The binder covers a patch of a DUF5753 domain-containing protein from Thermomonosporaceae where strands present aliphatic and aromatic side chains, bordered by an acidic stretch of helix and loops bearing charged residues. The structures and binding effects described here all come from computation, not from measurement.

The target sequence is: MGPLRPLNVPAGRHLMAWRTRLGRSTAIRNLDQLAVALQARRYRLVKLYQADELPGRPPLLWVFALGPDEHVRIAVGVRAMLGGGWAYYEAGRGARGYLSSCDNLKHATDQVDGLLKHRMFPSTW

The starting binder is a nanobody, numbered sequentially along its chain: QLQLVESGGGLVQAGGSMRLSCAASRNVFLPWMGWHRQAPGKQRELVAKIIIDITTYADSVKGRFTISRDNTKNTVYLQMNSLKVEDTAVYYCAARPDLDSPYYWGQGTQVTVSS

Folding the sequences together gives this model.
Amino acid sequence: MGPLRPLNVPAGRHLMAWRTRLGRSTAIRNLDQLAVALQARRYRLVKLYQADELPGRPPLLWVFALGPDEHVRIAVGVRAMLGGGWAYYEAGRGARGYLSSCDNLKHATDQVDGLLKHRMFPSTW
Amino acid sequence: QLQLVESGGGLVQAGGSMRLSCAASRNVFLPWMGWHRQAPGKQRELVAKIIIDITTYADSVKGRFTISRDNTKNTVYLQMNSLKVEDTAVYYCAARPDLDSPYYWGQGTQVTVSS
Repeated sequence: MGPLRPLNVPAGRHLMAWRTRLGRSTAIRNLDQLAVALQARRYRLVKLYQADELPGRPPLLWVFALGPDEHVRIAVGVRAMLGGGWAYYEAGRGARGYLSSCDNLKHATDQVDGLLKHRMFPSTW
Repeated sequence: QLQLVESGGGLVQAGGSMRLSCAASRNVFLPWMGWHRQAPGKQRELVAKIIIDITTYADSVKGRFTISRDNTKNTVYLQMNSLKVEDTAVYYCAARPDLDSPYYWGQGTQVTVSS
């Protein structure tokens, strides 16, 4: 749990953050399931689950594809949903990063695959 | 095996600037790249690293040094500004191709900052 929060912060937001932090092992388990599925599609993966590389950050699965001119990539995390269950999210995009419920691994895999294929023409960073 | 070649070191006056470069021998994305330094009589210490697109700096260099990479050339750079005598060291490029690999190290390049 982070530092003290204002009393008027929505309870749902704090509950989801608390559940996400307490569910780290669940997040890693779901990310590993997605990793197996993406590796079967020959994507290169980097698992950033250990805090000592990036202290205080949630576990992330980085997924890479080789484009004609550069590497294309997406970071995937797992968050608790307000209505229960867990979902895959693209990191850094808030609610717009929603990819799929973790219960629907095939859909999640297809979403990541589709995003990487559409990003094969990205600008360099 | 992966080989890393540093360039750009030398002698510079305090307050000056210098840019180090490190090129990797393989055309493959290296998710972990960074710079370490070793001053005479001291242990090698991390200066800056870039993990994919996230940068981390030692406190002693924050605001003065900038790490960047060119993924199309598998090259990492260290821009060093406002150099101090305390920055004098051999600077080593480092990379890891995956989490289970040890760091691969370059040969090092000497940076000497004169007062």

In the starting model, the binder's F29 and P31 in CDR1 and I51, I52 and I54 in CDR2 lie across the target's V46, L48, L54, W62 and F64. The binder's W32, K49 and R96 converge on target E53. Each candidate makes its swaps in the baseline, the best design so far, and they are kept only if predicted binding improves.

For the F29->S and K49->N candidate, we'd expect weaker binding than the baseline's. F29 rests against target F64 and H71, and K49 forms a salt bridge with target E53. The candidate cannot be placed reliably, but losing a ring and a positive charge could cost both interactions.

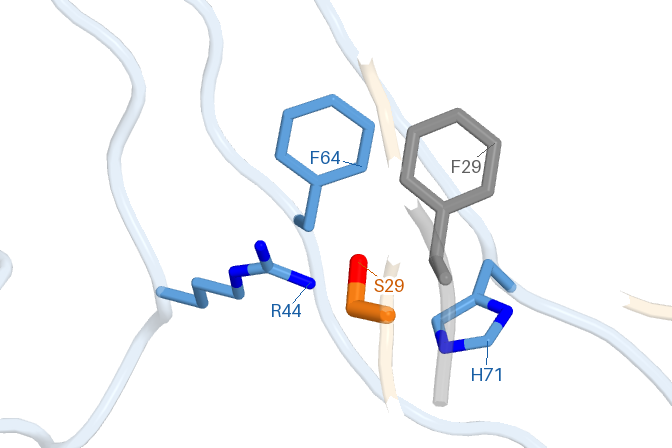
F29->S is overlaid on the earlier pose, with the old side chain gray, the new one orange and target R44, F64 and H71 blue. Throughout, dashed lines are the polar contacts of just the one model drawn; the text follows the consensus of the predictions, so the two can differ.

In this binder, K49->R with I54->P is predicted to reduce binding. No dependable complex emerges. Arginine keeps the charge facing target E53 but changes its geometry, while proline constrains the backbone and may forfeit I54's packing against target L54 and R57.

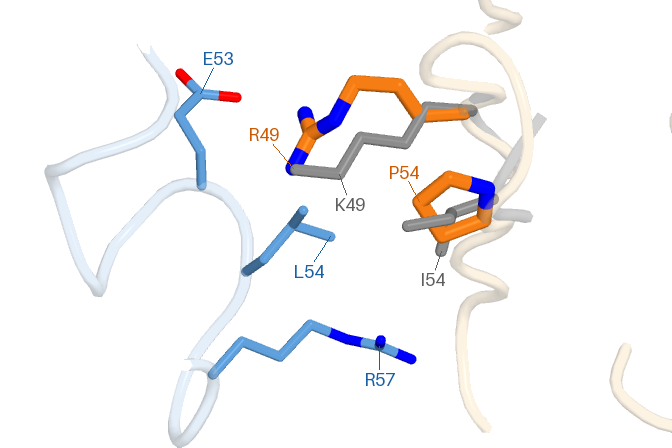
I54->P and K49->R are overlaid on the earlier pose near target E53, L54 and R57.

After D98->E and L99->M in CDR3, the computed affinity is higher, and this candidate becomes the baseline. Neither acid at 98 makes a lasting contact. L99 only grazes target K47 and Q50, whereas M99 settles against target L48, suggesting that the longer, flexible chain reaches the hydrophobic patch better.

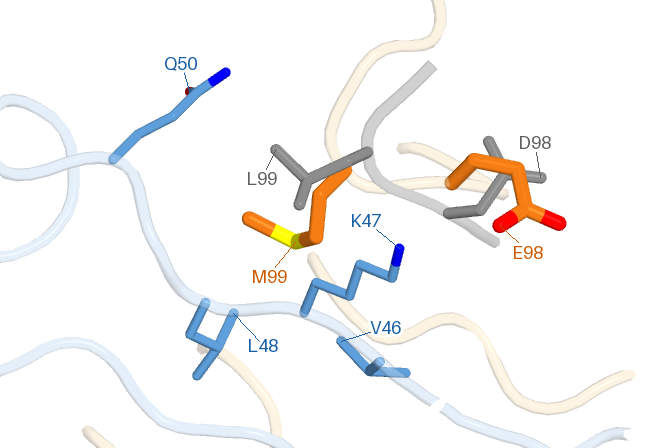
L99->M and D98->E are shown with target V46, K47, L48 and Q50.

The prediction is that R96->K with M99->L greatly weakens binding. Leucine may give up the new contact with target L48, and lysine shortens the side chain that pairs with target E53. Without a trustworthy structure, the cause stays uncertain.

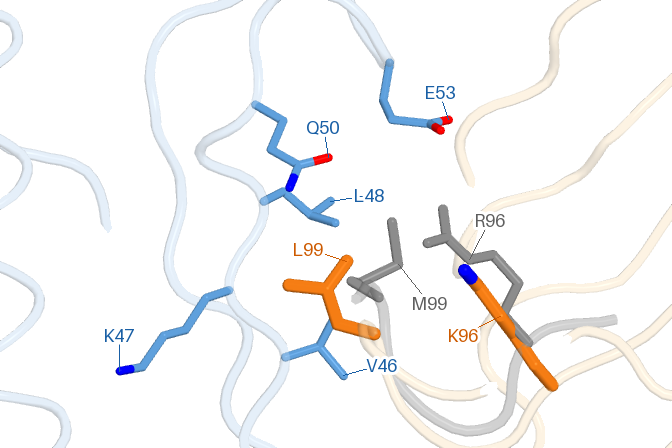
M99->L and R96->K are shown with target V46, L48 and E53.

For the modelled complex, P31->E, K49->V and I52->W together are a strongly affinity-reducing change. The new contacts are unresolved. Plausibly, glutamate suits target V46 poorly, valine cannot pair with target E53, and tryptophan crowds the space I52 fills among target V46, L48, W62 and R73.

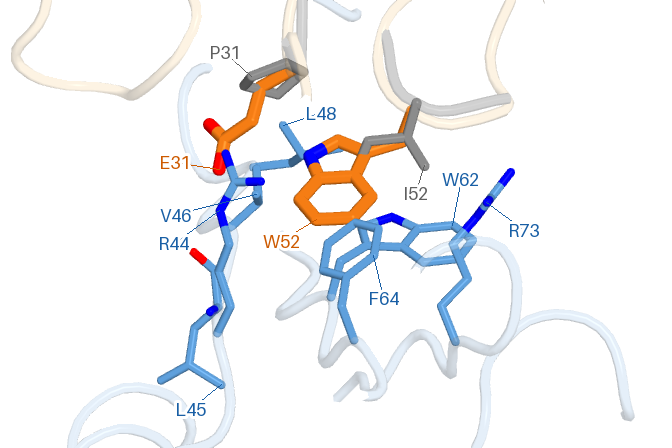
I52->W and P31->E are overlaid on the earlier pose near target V46, L48, W62 and F64.

For the I51->L and R96->S candidate, we'd expect much weaker binding than the baseline's. Serine cannot make the salt bridge to target E53, and leucine's different branching may disturb the fit against target L48 and L54. No reliable arrangement is available to confirm either idea.

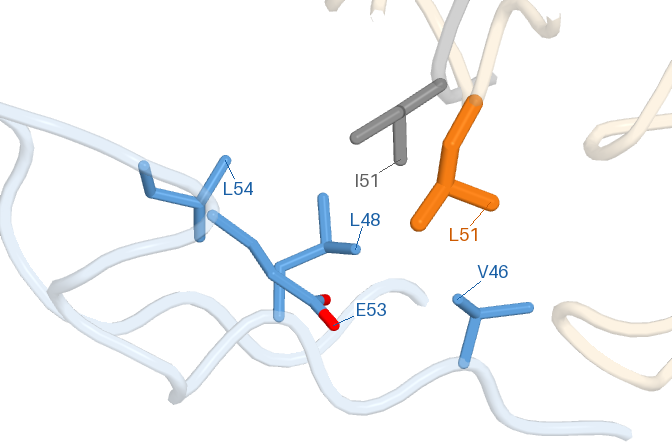
I51->L is shown with target V46, L48, E53 and L54.

In this binder, F29->V, I52->W and R96->N are predicted to reduce binding sharply. The candidate finds no settled position. It removes the ring beside target F64, adds bulk near target W62 and withdraws a charge from target E53, and any of these could contribute.

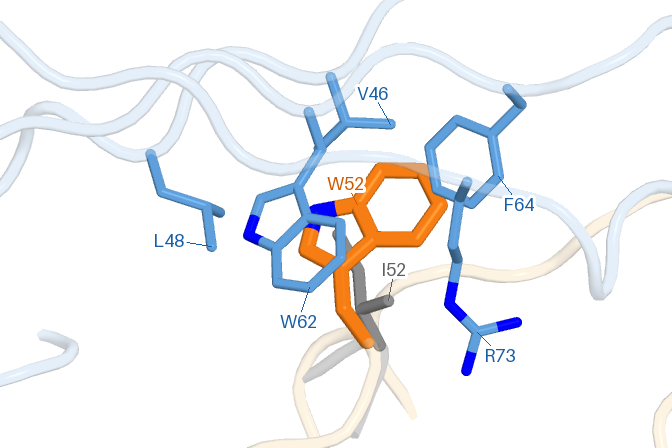
I52->W is overlaid on the earlier pose near target V46, L48, W62, F64 and R73.

After R96->K and Y103->H, the computed affinity is higher, and both swaps enter the baseline. K96 preserves the salt bridge to target E53, so lysine is acceptable here, and its earlier poor showing probably depends on the residues accompanying it. Y103 brushes target E53 while H103 makes no lasting contact, so the contacts do not explain the gain.

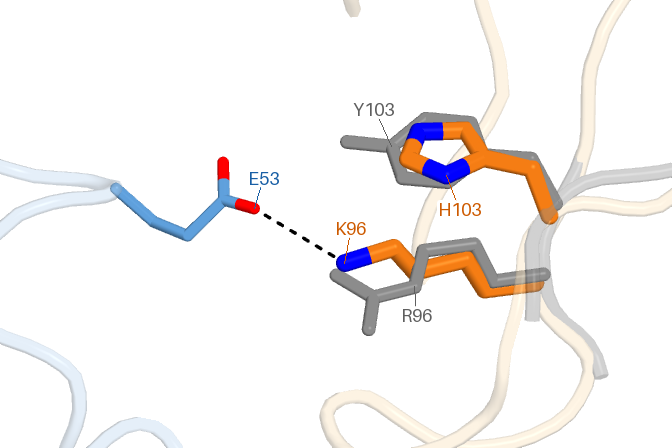
R96->K and Y103->H are shown with target E53.

The expectation is that P97->V, E98->S and H103->Y weaken binding. Position 97 loses its backbone hydrogen bond to target R44, and F29 loses one to target E70. The other swaps merely trade a glancing contact with target R44 and L45 for one with target E53. Proline may help hold CDR3 in a useful shape.

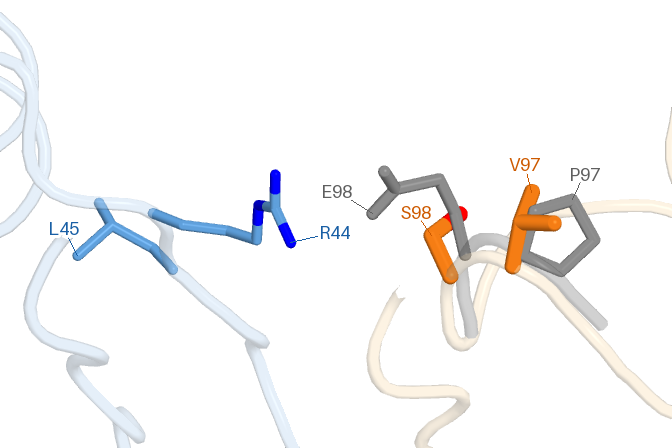
P97->V and E98->S are shown with target R44 and L45.

For the modelled complex, W32->E, D53->E and M99->L amount to an affinity-reducing change. W32's hydrogen bond to target E53 gives way to a nearby like charge. Repulsion may explain why K96 loses its salt bridge and K49 its backbone hydrogen bond to that residue, while I51 leaves target L54. L99 touches target V46 instead of L48 and E53. The binder's new glutamate at 53 keeps a salt bridge to target R73 and adds packing against target W62, so it looks the least harmful.

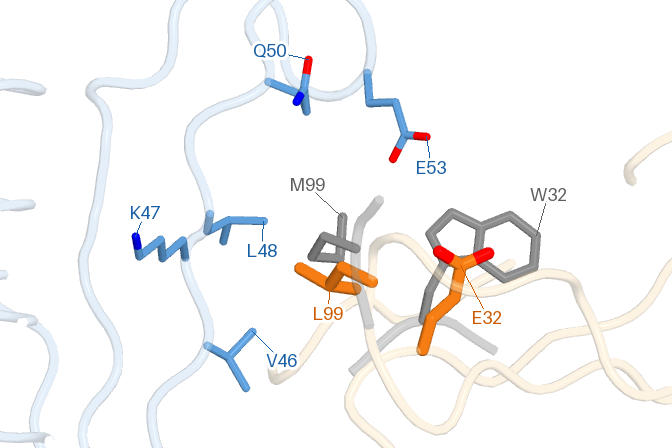
M99->L and W32->E are shown with target V46, L48 and E53.

For the F29->L and M99->Q candidate, we'd expect binding to fall below the baseline's. L29 still meets target F64 but lacks the backbone hydrogen bonds to target R44 and E70. Q99 hydrogen-bonds to target E53 but abandons target L48. Although W32 gains contact with target V46, K49 parts from target E53 and I51 from target L54. A new hydrogen bond apparently cannot repay these scattered losses.

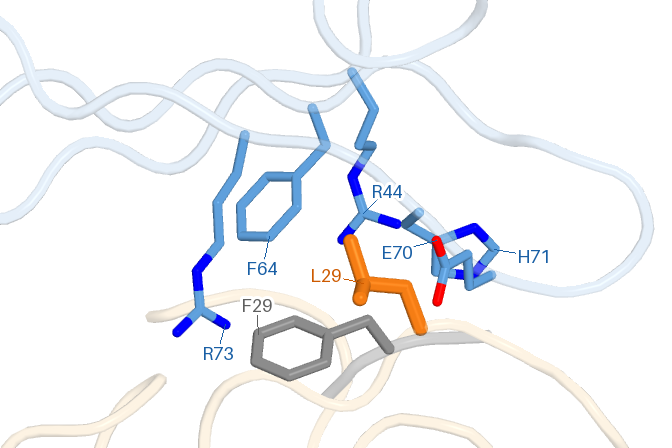
F29->L is shown with target R44, F64, E70, H71 and R73.

In this binder, I51->V, P97->V and M99->L are predicted to reduce binding greatly. The smaller V51 retains target L54 but no longer reaches L48 or E53, and L99 exchanges target E53 for V46 while keeping L48. V97 holds the backbone hydrogen bond to target R44 this time. Thinner packing around target E53 may contribute, though it hardly explains so large a drop.

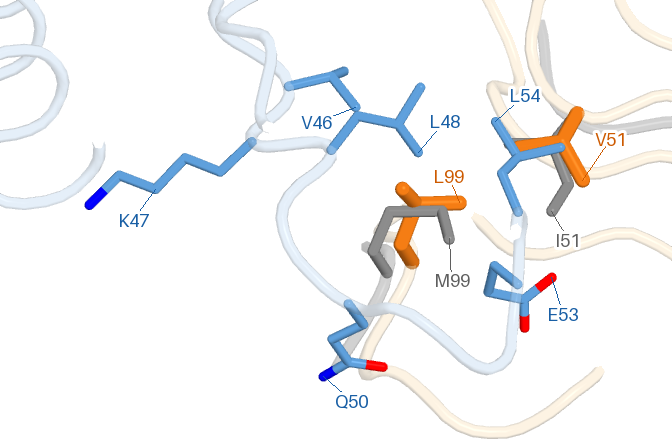
M99->L and I51->V are shown with target V46, L48, E53 and L54.

After I52->M, I54->F and T56->V, the computed affinity is higher, and all three join the baseline. Where I52 touches target L48 and W62, M52 spans V46, W62, F64 and R73. F54 keeps target L54 and R57 and adds L48 and L60, while V56 only skims the surface. F29 also gains packing against target R73, and D53 against target W62. Fuller coverage of the hydrophobic strands is the likely benefit.

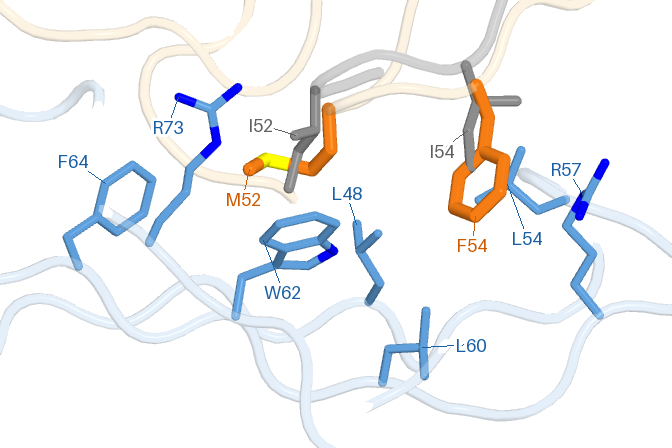
I52->M and I54->F are shown with target L48, L54, R57, L60, W62, F64 and R73.

The prediction is that P31->L with M52->I weakens binding severely, leaving no credible docked structure. Isoleucine presumably surrenders methionine's broader reach, but it serves in earlier baselines. Suspicion therefore also falls on replacing the compact, rigid proline against target V46.

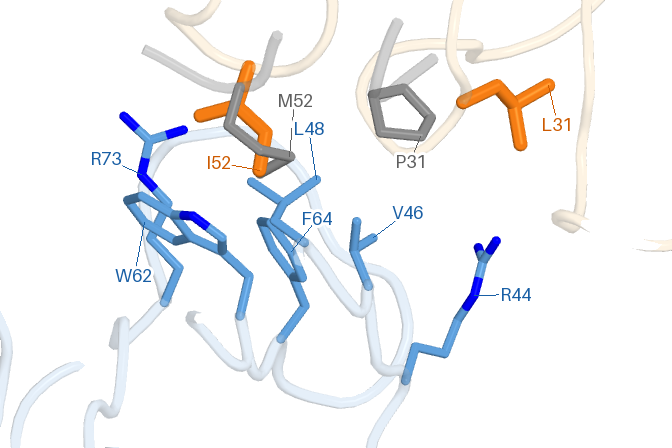
M52->I and P31->L are shown with target V46, L48, W62 and F64.

For the modelled complex, K49->Q with K96->S is a strongly affinity-reducing change. Both lysines form salt bridges with target E53, which neither neutral replacement can do. That is a reasonable explanation, although the candidate's placement is uncertain.

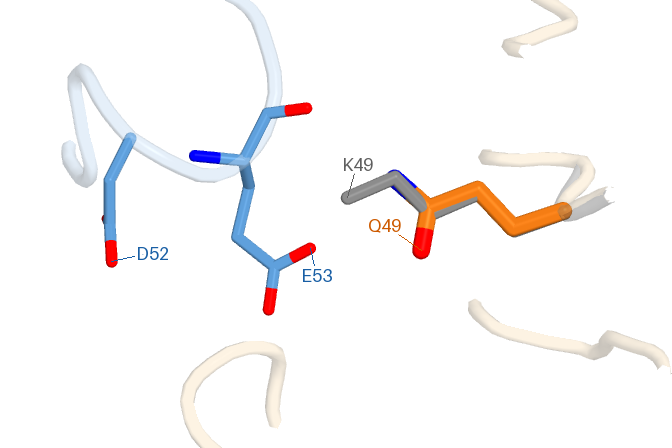
K49->Q is overlaid on the earlier pose near target D52 and E53.

For the V28->I and P31->E candidate, we'd expect far weaker binding than the baseline's. The new interface is undefined. V28 has only fleeting contact with target R44 and E70, so the likelier cause is exchanging proline for a flexible, charged residue beside the nonpolar target V46.

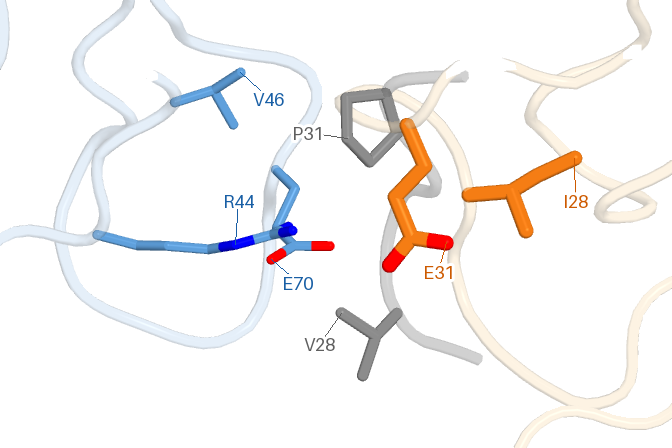
P31->E and V28->I are overlaid on the earlier pose near target R44, V46 and E70.

The best design overall carries I52->M, I54->F, T56->V, R96->K, D98->E, L99->M and Y103->H. It is predicted to bind far better than the starting nanobody, with moderate confidence in the modelled interface.

Its sequence is: QLQLVESGGGLVQAGGSMRLSCAASRNVFLPWMGWHRQAPGKQRELVAKIIMDFTVYADSVKGRFTISRDNTKNTVYLQMNSLKVEDTAVYYCAAKPEMDSPHYWGQGTQVTVSS

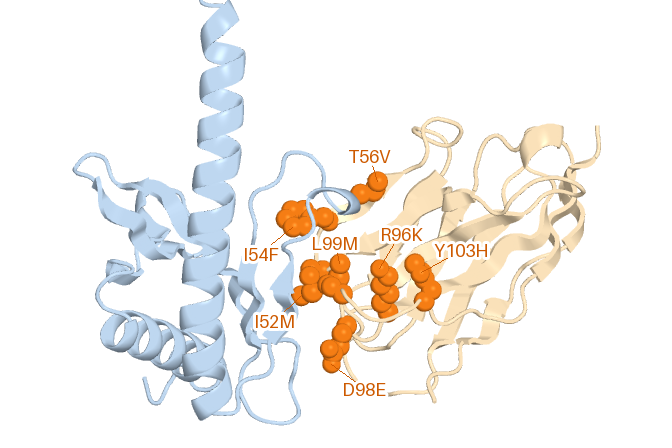
The whole final complex shows the target in pale blue and the binder in pale orange, with side chains that differ from the start as orange spheres.

The predictions favor a binder that covers the target's hydrophobic strands while surrounding target E53 with complementary groups. Coverage comes from an aromatic ring at binder position 29, proline at 31, isoleucine at 51, flexible methionines at 52 and 99, and phenylalanine at 54. Target E53 is best served by a hydrogen bond from W32, lysine at 49 and a positive side chain at 96, while an acid at binder position 53 pairs with target R73.

Because the swaps come in groups, these preferences remain inferences. With that caution, the predictions argue against removing positive charge or adding an acid near target E53, replacing the binder's prolines at 31 and 97, shrinking its side chains at 29 and 51, or placing tryptophan at 52 or leucine at 99.